# A helical minibinder against a Bacillota PRD domain protein

The target is a PRD domain-containing protein from Bacillota, and the sequence used here may be one domain of it.

Target sequence: MKVIKNINNNVSLCMDSTGREVIAFGKGIGFIKPPHEISLGKVERTFYNINEFDFEVIKNIPVSVMKAAIRIVDEVESNLNITLMSTTTIALADHINFAIKRQKKAISLDLTLQEDIKQTYRAEMDEAYKAIEIINKETNIMLDKKEAATIALHFINNQIDEEKSRQNISEDIIQDSICIIESEFGVSINKKSFNYSRFVTHMNYLLRRSLKDSQIQSSNSDFFEKVKEEHPITYKCTVEINQLFRERLGIELNDEENLYFMLHVNRLYSRDLEVN

Starting binder, 93 residues: RSRDEPDSRLFRLLFKLYYKLKREVEEFPDSSDPAFELFRDLFQRMDRYLDVYEKNKHRFSDDEMTSFLNRLSFYLIELFELLILMREQRRRR

A model of the two together, with the target as the first chain:
């Protein structure tokens, strides 16, 4: 990563190996005249694709405040085992800087919802009290502990819900798979049935395993020729749904996964034609 | 997230509150109060941030929209709590 331009003593515009612009932050990073390779020992954080407002924040915020925000985000993510949005560090630094300005005027915010936050988000509040200690160490300011509630809101509202995001993708793929089955068999599937619930559970298992873990190895390639001959419509559904997995997730189901899938498809068709 | 999601609806109400409170602060007769510097700084940053939003909102991904709404909600909370505190201090005088 090469420094192209020093913006100030603590901020440099760099270019990565793919030709993308990156903002590097670190105390004293701007002392060496560009062009040169970045001094890795001085880099505290890098930022890609930041908007013009956040660039102005990084340029003008005290180095001690940015260092505090970086440490706070790293500790919160580690201690709570969460991921915060990439913009959280800059947003938190902006908030801390304004809180310091208020403290210098003897003004401290006492968030009216503080007790509700303490009761509902105790872990985030505990991290916010630790964050105040980090701020006080880095900046030599004595922030009032009443500021903890507004700091905790940055942790609460900026958490990335990776499980929810994956669940939404899974639901879309499952719905499209159901539509394929309904179209190929000329039926309407009862989404309240036990067989539908089991199909959805199995689909969610396959989606999670294929994205995270090694696939189950299958040595029996002849299974499909036999199932294809005996269950041609079920096989056709399986091929179409495999195409869907390939196109949207870039994954391949192995022979054993496809066999389990075809059994569930065939069972869903046969059983969901019943009249309750 | 859609702009019509529950958070988006709350944000639109707080956005209307922002312009109402901004007008009230700008009409205060005593602009020498030390808190006015804090209000002016906050208004400048909020107005700048809203300008970036207006220029770019048609290109925002769902994640970028969420990040924008979260940041603006933090500014609005800060503005509202600061105004409450300043109203209470004036009442005690």
């Amino acid at each position: 990563m090469k420094v192209i331009k020093n913006i100030n003593n603590n901020v440099s515009l760099c270019m990565d190996s793919t030709g993308r612009e990156v903002i590097a932050f670190g105390k004293g990073i701007g002392f060496i005249k560009p062009p040169h390779e970045i001094s890795l020992g001085k880099v505290e954080r890098t930022f890609y694709n930041i908007n013009e407002f956040d660039f102005e924040v990084i340029k003008n915020i005290p180095v001690s405040v940015m260092k505090a925000a970086i440490r706070i985000v790293d500790e919160v993510e580690s201690n709570l085992n969460i991921t915060l949005m990439s913009t959280t560090t800059i947003a938190l630094a902006d908030h801390i800087n304004f809180a310091i300005k208020r403290q210098k005027k003897a003004i401290s915010l006492d968030l009216t919802l503080q007790e509700d936050i303490k009761q509902t988000y105790r872990a985030e509040m505990d991290e916010a009290y630790k964050a105040i200690e980090i701020i006080n160490k880095e900046t030599n300011i004595m922030l009032d502990k009443k500021e903890a509630a507004t700091i905790a809101l940055h942790f609460i509202n900026n958490q990335i819900d990776e499980e929810k995001s994956r669940q939404n993708i899974s639901e879309d793929i499952i719905q499209d798979s159901i539509c394929i089955i309904e179209s190929e068999f000329g039926v309407s599937i009862n989404k309240k049935s036990f067989n539908y619930s089991r199909f959805v559970t199995h689909m969610n298992y396959l989606l999670r395993r294929s994205l995270k873990d090694s696939q189950i190895q299958s040595s029996n390639s002849d299974f499909f020729e036999k199932v294809k001959e005996e269950h041609p419509i079920t096989y056709k559904c399986t091929v179409e749904i495999n195409q869907l997995f390939r196109e949207r997730l870039g994954i391949e189901l192995n022979d054993e996964e496809n066999l389990y899938f075809m059994l569930h498809v065939n069972r869903l068709y046969s059983r969901d034609l019943e009249v309750n | 997230r859609s702009r019509d999601e529950p958070d988006s609806r709350l944000f639109r109400l707080l956005f209307k509150l922002y312009y109402k409170l901004k007008r009230e602060v700008e009409e205060f007769p005593d602009s020498s109060d030390p808190a006015f510097e804090l209000f002016r700084d906050l208004f400048q940053r909020m107005d700048r941030y809203l300008d970036v939003y207006e220029k770019n909102k048609h290109r925002f991904s769902d994640d970028e929209m969420t990040s924008f709404l979260n940041r603006l909600s933090f500014y609005l909370i800060e503005l509202f709590e600061l105004l409450i505190l300043m109203r209470e201090q004036r009442r005690r005088r």

The site is mostly helical, with loops at its edges. It presents the target's aromatic F53 and F98, acidic E52, D54 and D94, and basic K101, R102 and K105, along with a stretch from L153 to N158 and a loop from I107 to T112. The binder meets it with helices 2 and 3.

All structures and binding effects here come from computation, and none has been measured at the bench. Each design is compared with the reference, the best binder up to that point. Swaps always refer to the binder.

## The basic patch and the L153 to N158 stretch

For the L38W+E78D design, predicted affinity falls sharply relative to the starting reference. In the reference, L38 on helix 2 rests against the target's F98, K101, R102 and K105, and E78 on helix 3 forms a salt bridge with R102. The variant has no reliable binding pose. Tryptophan may be too bulky, or aspartate too short, but the swaps cannot be separated.

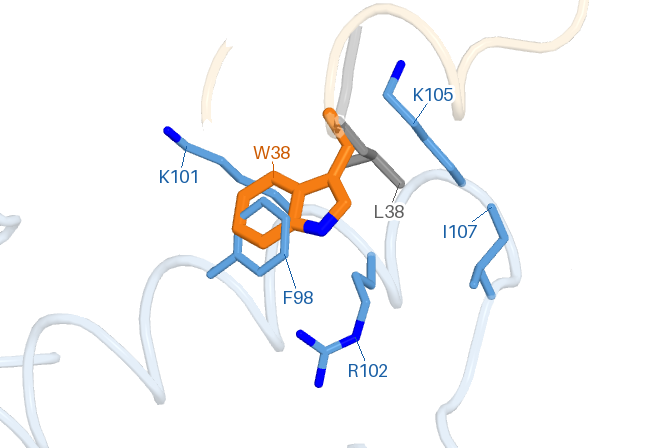
L38W on the reference pose near target F98, K101, R102 and K105, with the old side chain gray, the new one orange and target residues blue. Each close-up shows one of several predicted models, with close polar atoms joined by dashes; a bond that most other predictions lack is treated as absent in the text.

F74K+I77Y is likely to be highly detrimental to binding. On helix 3, F74 lies against the target's L153, H154 and N157, while I77 only grazes L111 and L153. No convincing complex emerges, plausibly because lysine puts a charge where a ring fitted, or because tyrosine lacks room.

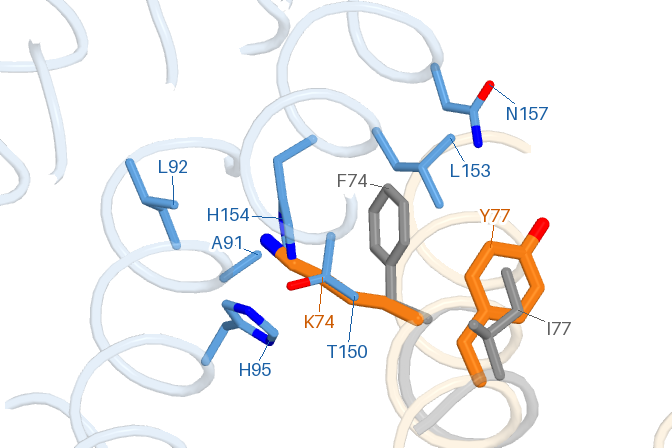
F74K+I77Y on the reference pose, near target H95, L153, H154 and N157.

The computed outcome of L38P+L42R+E81L is a large loss of binding. The reference's L38 and L42 both cover target F98, and E81 leans on L109 and L111. The new pose is uncertain. Proline could disrupt helix 2, and arginine brings positive charge toward an already basic patch.

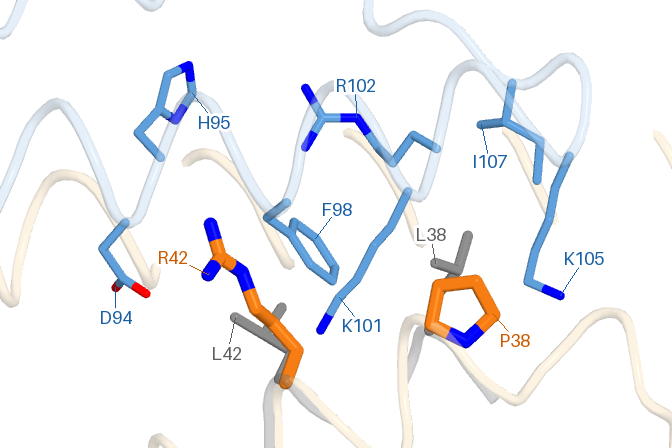
L38P+L42R on the reference pose, near target F98, K101, R102 and K105.

## Along helix 3 and the rim

The prediction for N70P+R71Y+L82N is that binding is far down. In the reference, N70 hydrogen-bonds to the target's N158 and N157 backbone, R71 pairs with D54, and L82 touches L109. The variant cannot be placed with confidence. Proline cannot donate those hydrogen bonds and tyrosine cannot form the salt bridge, so several causes are possible.

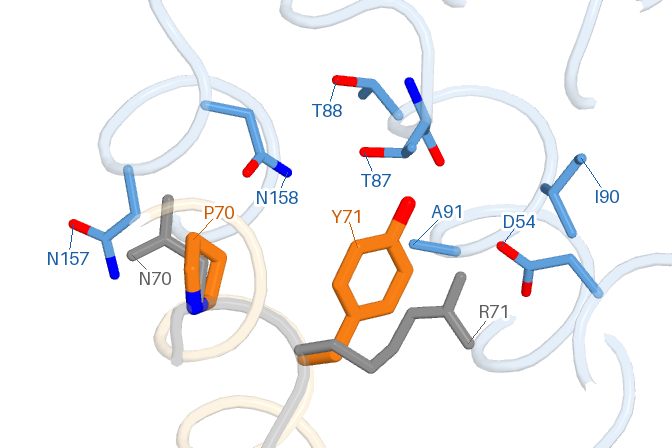
N70P+R71Y on the reference pose, near target D54, A91, N157 and N158.

K55M+F74R+I77V is modelled as strongly unfavorable. Methionine removes the charge that pairs binder K55 with target E52, and valine trims a marginal contact at 77. Again there is no dependable pose. As with lysine, a basic residue at 74 may be a poor substitute for the ring against L153 and H154.

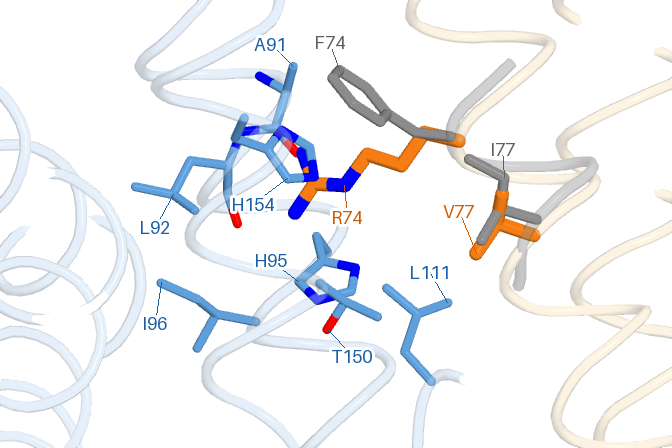
F74R+I77V on the reference pose, near target H95, L111, T150 and H154.

The V52F+D63E+E81Q combination boosts predicted affinity and becomes the reference. Binder V52 touched the target's N51, E52 and F53, and the new phenylalanine sits against N51 and F53. E63 brushes M85 and S86, where D63 had no steady partner, and Q81 keeps the contacts with L109 and L111. The pose shifts, and binder R48 loses its salt bridge to E56. Aromatic packing on F53, or removing a negative charge near target D110, could help, though no swap is isolated.

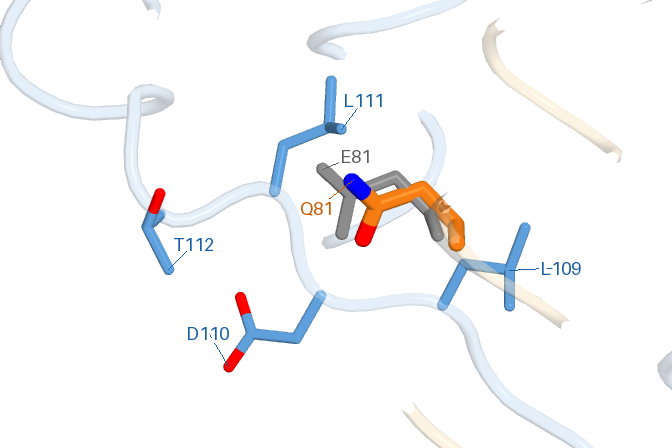
E81Q beside target L109, D110, L111 and T112.

## Around F53 and the L109 loop

With Y49R+I84T, computed affinity drops steeply. On helix 2, R49 still touches target F53, as the tyrosine did. On helix 3, T84 skims I216, where I84 had no regular contact. The binder moves, bringing its L10 and L13 onto the target's V227, H231 and N266 region, while R45 leaves F53, F52 leaves N51 and T66 leaves M85. Another arginine beside binder R45 and R48 may unsettle this face.

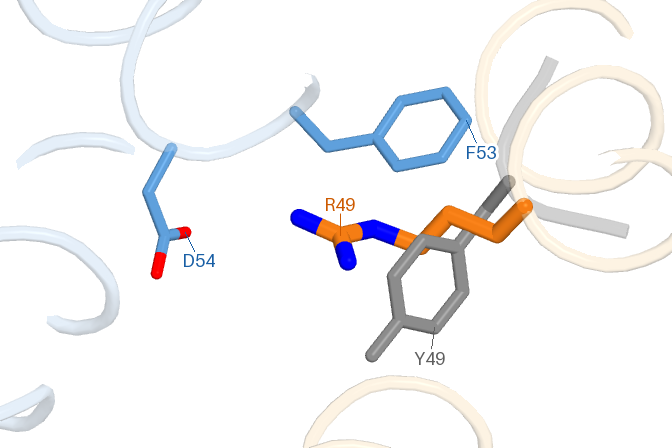
Y49R beside target F53 and D54, with the old binder laid onto the new pose.

F74Y+Y75L+E78Q is expected to be very harmful to binding. Y74 keeps L153 and H154 and adds a hydrogen bond to target N158. However, L75 loses both the tyrosine's contact with F53 and its hydrogen bond to D94. Q78 touches F98 but reduces the R102 salt bridge to a hydrogen bond, and the pose changes. The losses at 75 and 78 may outweigh the added contacts.

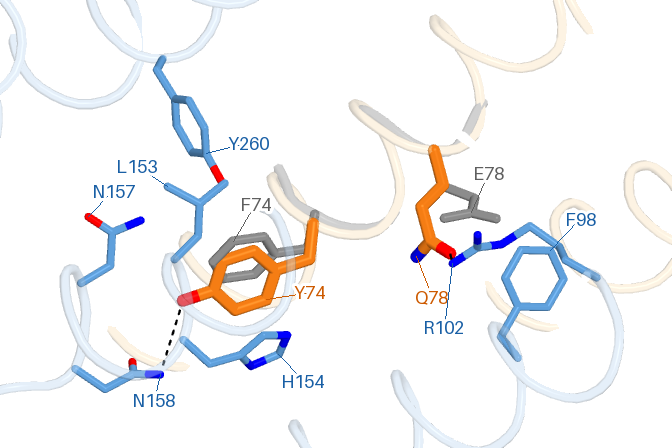
F74Y+E78Q near target F98, R102, H154 and N158, with the old binder laid onto the new pose.

The predicted result of F74K+E78N+L82F is a severe loss of binding. The swaps remove the ring against target L153 and H154 and the charge facing R102, and enlarge a residue that only skirts I107 and L109. No trustworthy pose remains. Every design with a basic residue at 74 has fared this way, although always alongside other swaps.

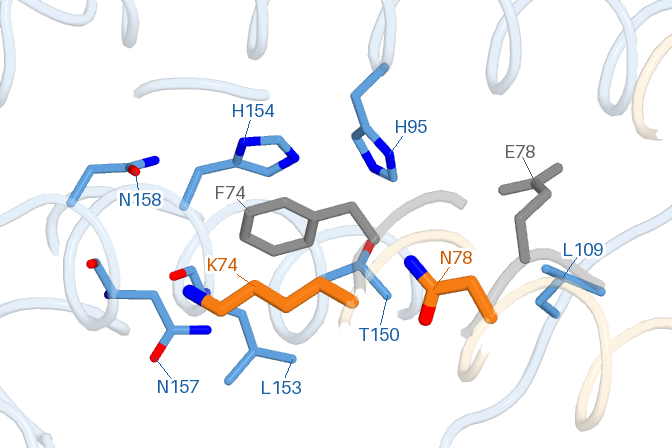
F74K+E78N on the reference pose, near target H95, L109, L153 and H154.

For Y49L+I84R, the computed call is that binding is up, and both swaps enter the reference. L49 keeps the contact with target F53, and R84 comes lightly against D110 and T112. Elsewhere, binder Q81 gains a hydrogen bond to the D110 backbone, P34 meets K105 and E63 settles on M85, while D41 loses its salt bridge to K101. Leucine may suit F53 as a compact nonpolar partner, and arginine may complement acidic D110, though no salt bridge appears there. Either swap could be responsible.

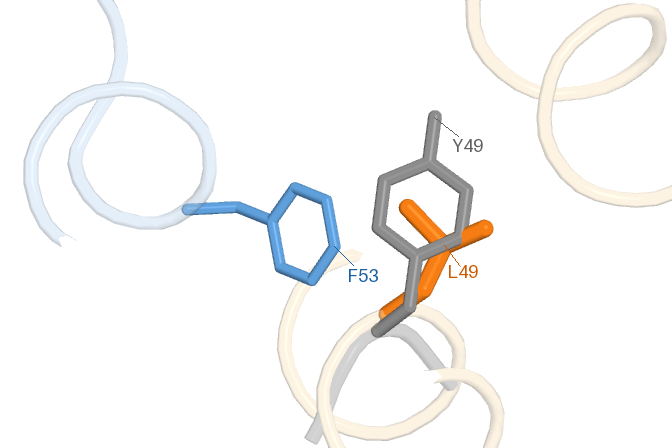
Y49L beside target F53.

## The acidic pair D54 and D94

P34I+R71H comes out unfavorable in the prediction. Position 34 on helix 2 trades target K105 for I107. H71 keeps the arginine's contacts with F53 and A91, but has a hydrogen bond to D54 in place of the salt bridge. As the pose shifts, binder R45 leaves F53 and S67 loses its hydrogen bond to T87. Shorter, mostly neutral histidine probably holds D54 less well.

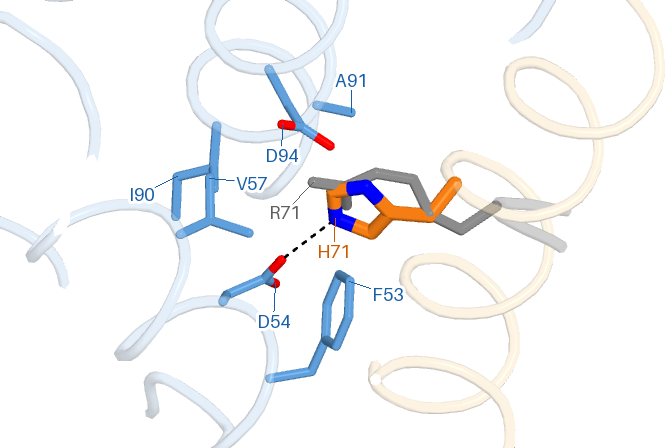
R71H near target F53, D54, A91 and D94, with the old binder laid onto the new pose.

The D41E+R71H+I77L combination badly compromises modelled affinity. The longer E41 forms a salt bridge with target K101, where D41 only grazed F98, and L77 trades faint contacts with L111 and L153 for one with T150. H71 again gives up the D54 salt bridge. The binder repositions, pulling N70 off N157 and R45 off F53, which the new charge pair apparently cannot offset.

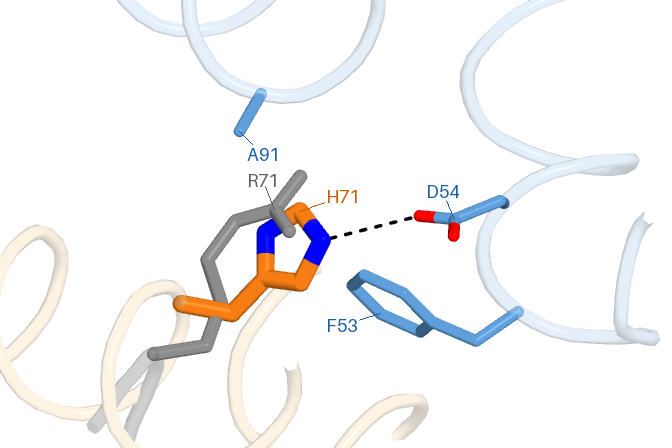
R71H near target F53, D54 and A91, with the old binder laid onto the new pose.

For S67G+Y75K, predicted affinity falls a long way. G67 loses the serine's hydrogen bond to target T87 and may also loosen helix 3. K75 forms a salt bridge with D94, but gives up the tyrosine's packing on F53, and binder R45 loses F53 too. Charge matching alone does not seem sufficient here.

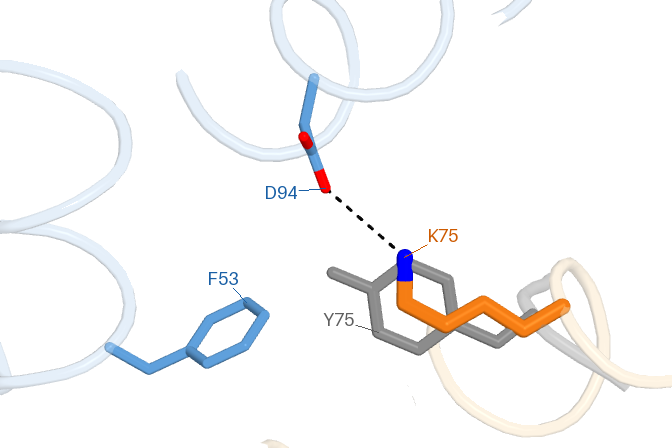
Y75K beside target F53 and D94.

R45S+R71H+Y75K is likely detrimental to binding. R45 spanned the target's F53, V57 and F98 and paired with D94, whereas the small S45 touches only F98. K75 pairs with D94 and this time reaches F53, while H71 again only hydrogen-bonds to D54. The pose moves, breaking the binder's links from S67 to T87 and from N70 to the N157 backbone. The contacts do not explain why this loss is milder than that of S67G+Y75K.

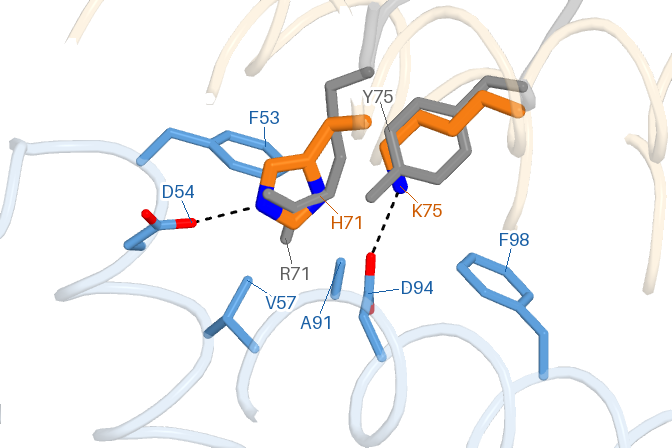
R71H+Y75K near target F53, D54 and D94, with the old binder laid onto the new pose.

The computed outcome of L42I+R71K is a loss of binding. I42 stays on target F98. K71 retains the D54 salt bridge and the F53 contact, but no longer reaches A91. Binder D41 regains K101, while R45 loses F53 and Q81 loses its hydrogen bond to D110. Arginine's shape may matter as well as its charge, although isoleucine, which suits helices less well than leucine, could also contribute.

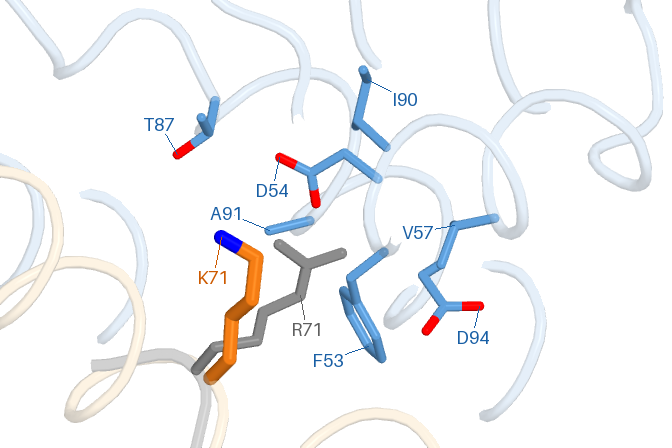
R71K near target F53, D54, A91 and D94.

## What the target wants

The best design carries Y49L+V52F+D63E+E81Q+I84R. It is predicted to bind far better than the start, with a confidently modelled interface.

Final binder: RSRDEPDSRLFRLLFKLYYKLKREVEEFPDSSDPAFELFRDLFQRMDRLLDFYEKNKHRFSDEEMTSFLNRLSFYLIELFQLLRLMREQRRRR

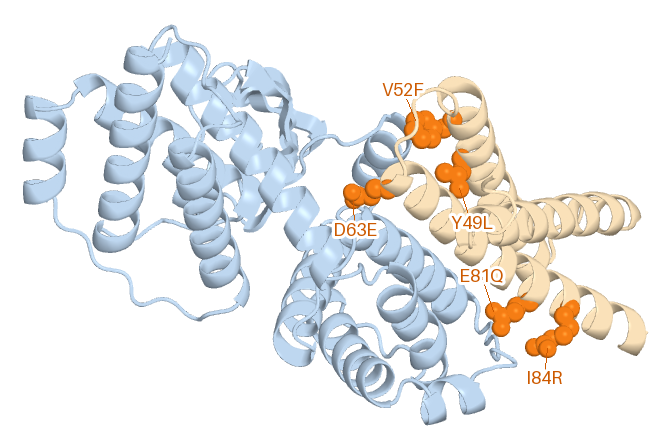
The final complex, with the target pale blue, the binder pale orange and the side chains that differ from the start as orange spheres.

Every design combines swaps, so preferences at single positions are inferences. The predictions favor surrounding target F53 with nonpolar surface from binder L49, F52 and Y75 and the long side chains of R45 and R71. Those arginines also pair with D94 and D54 respectively, and Y75 hydrogen-bonds to D94.

They also favor leucines at 38 and 42 against the F98 to K105 patch, glutamate at 78 for R102, and phenylalanine at 74 against L153 and H154. Small polar S67 and N70 supply hydrogen bonds to T87, N157 and N158. At the rim, the preferred set is E63 near M85, with neutral Q81 and basic R84 near D110.

The predictions argue against basic residues at 74, proline or glycine within the contact helices, and shorter replacements for R45, R71, Y75 or E78. A salt bridge to target K101 does not appear worth pursuing at the expense of the packing around F53.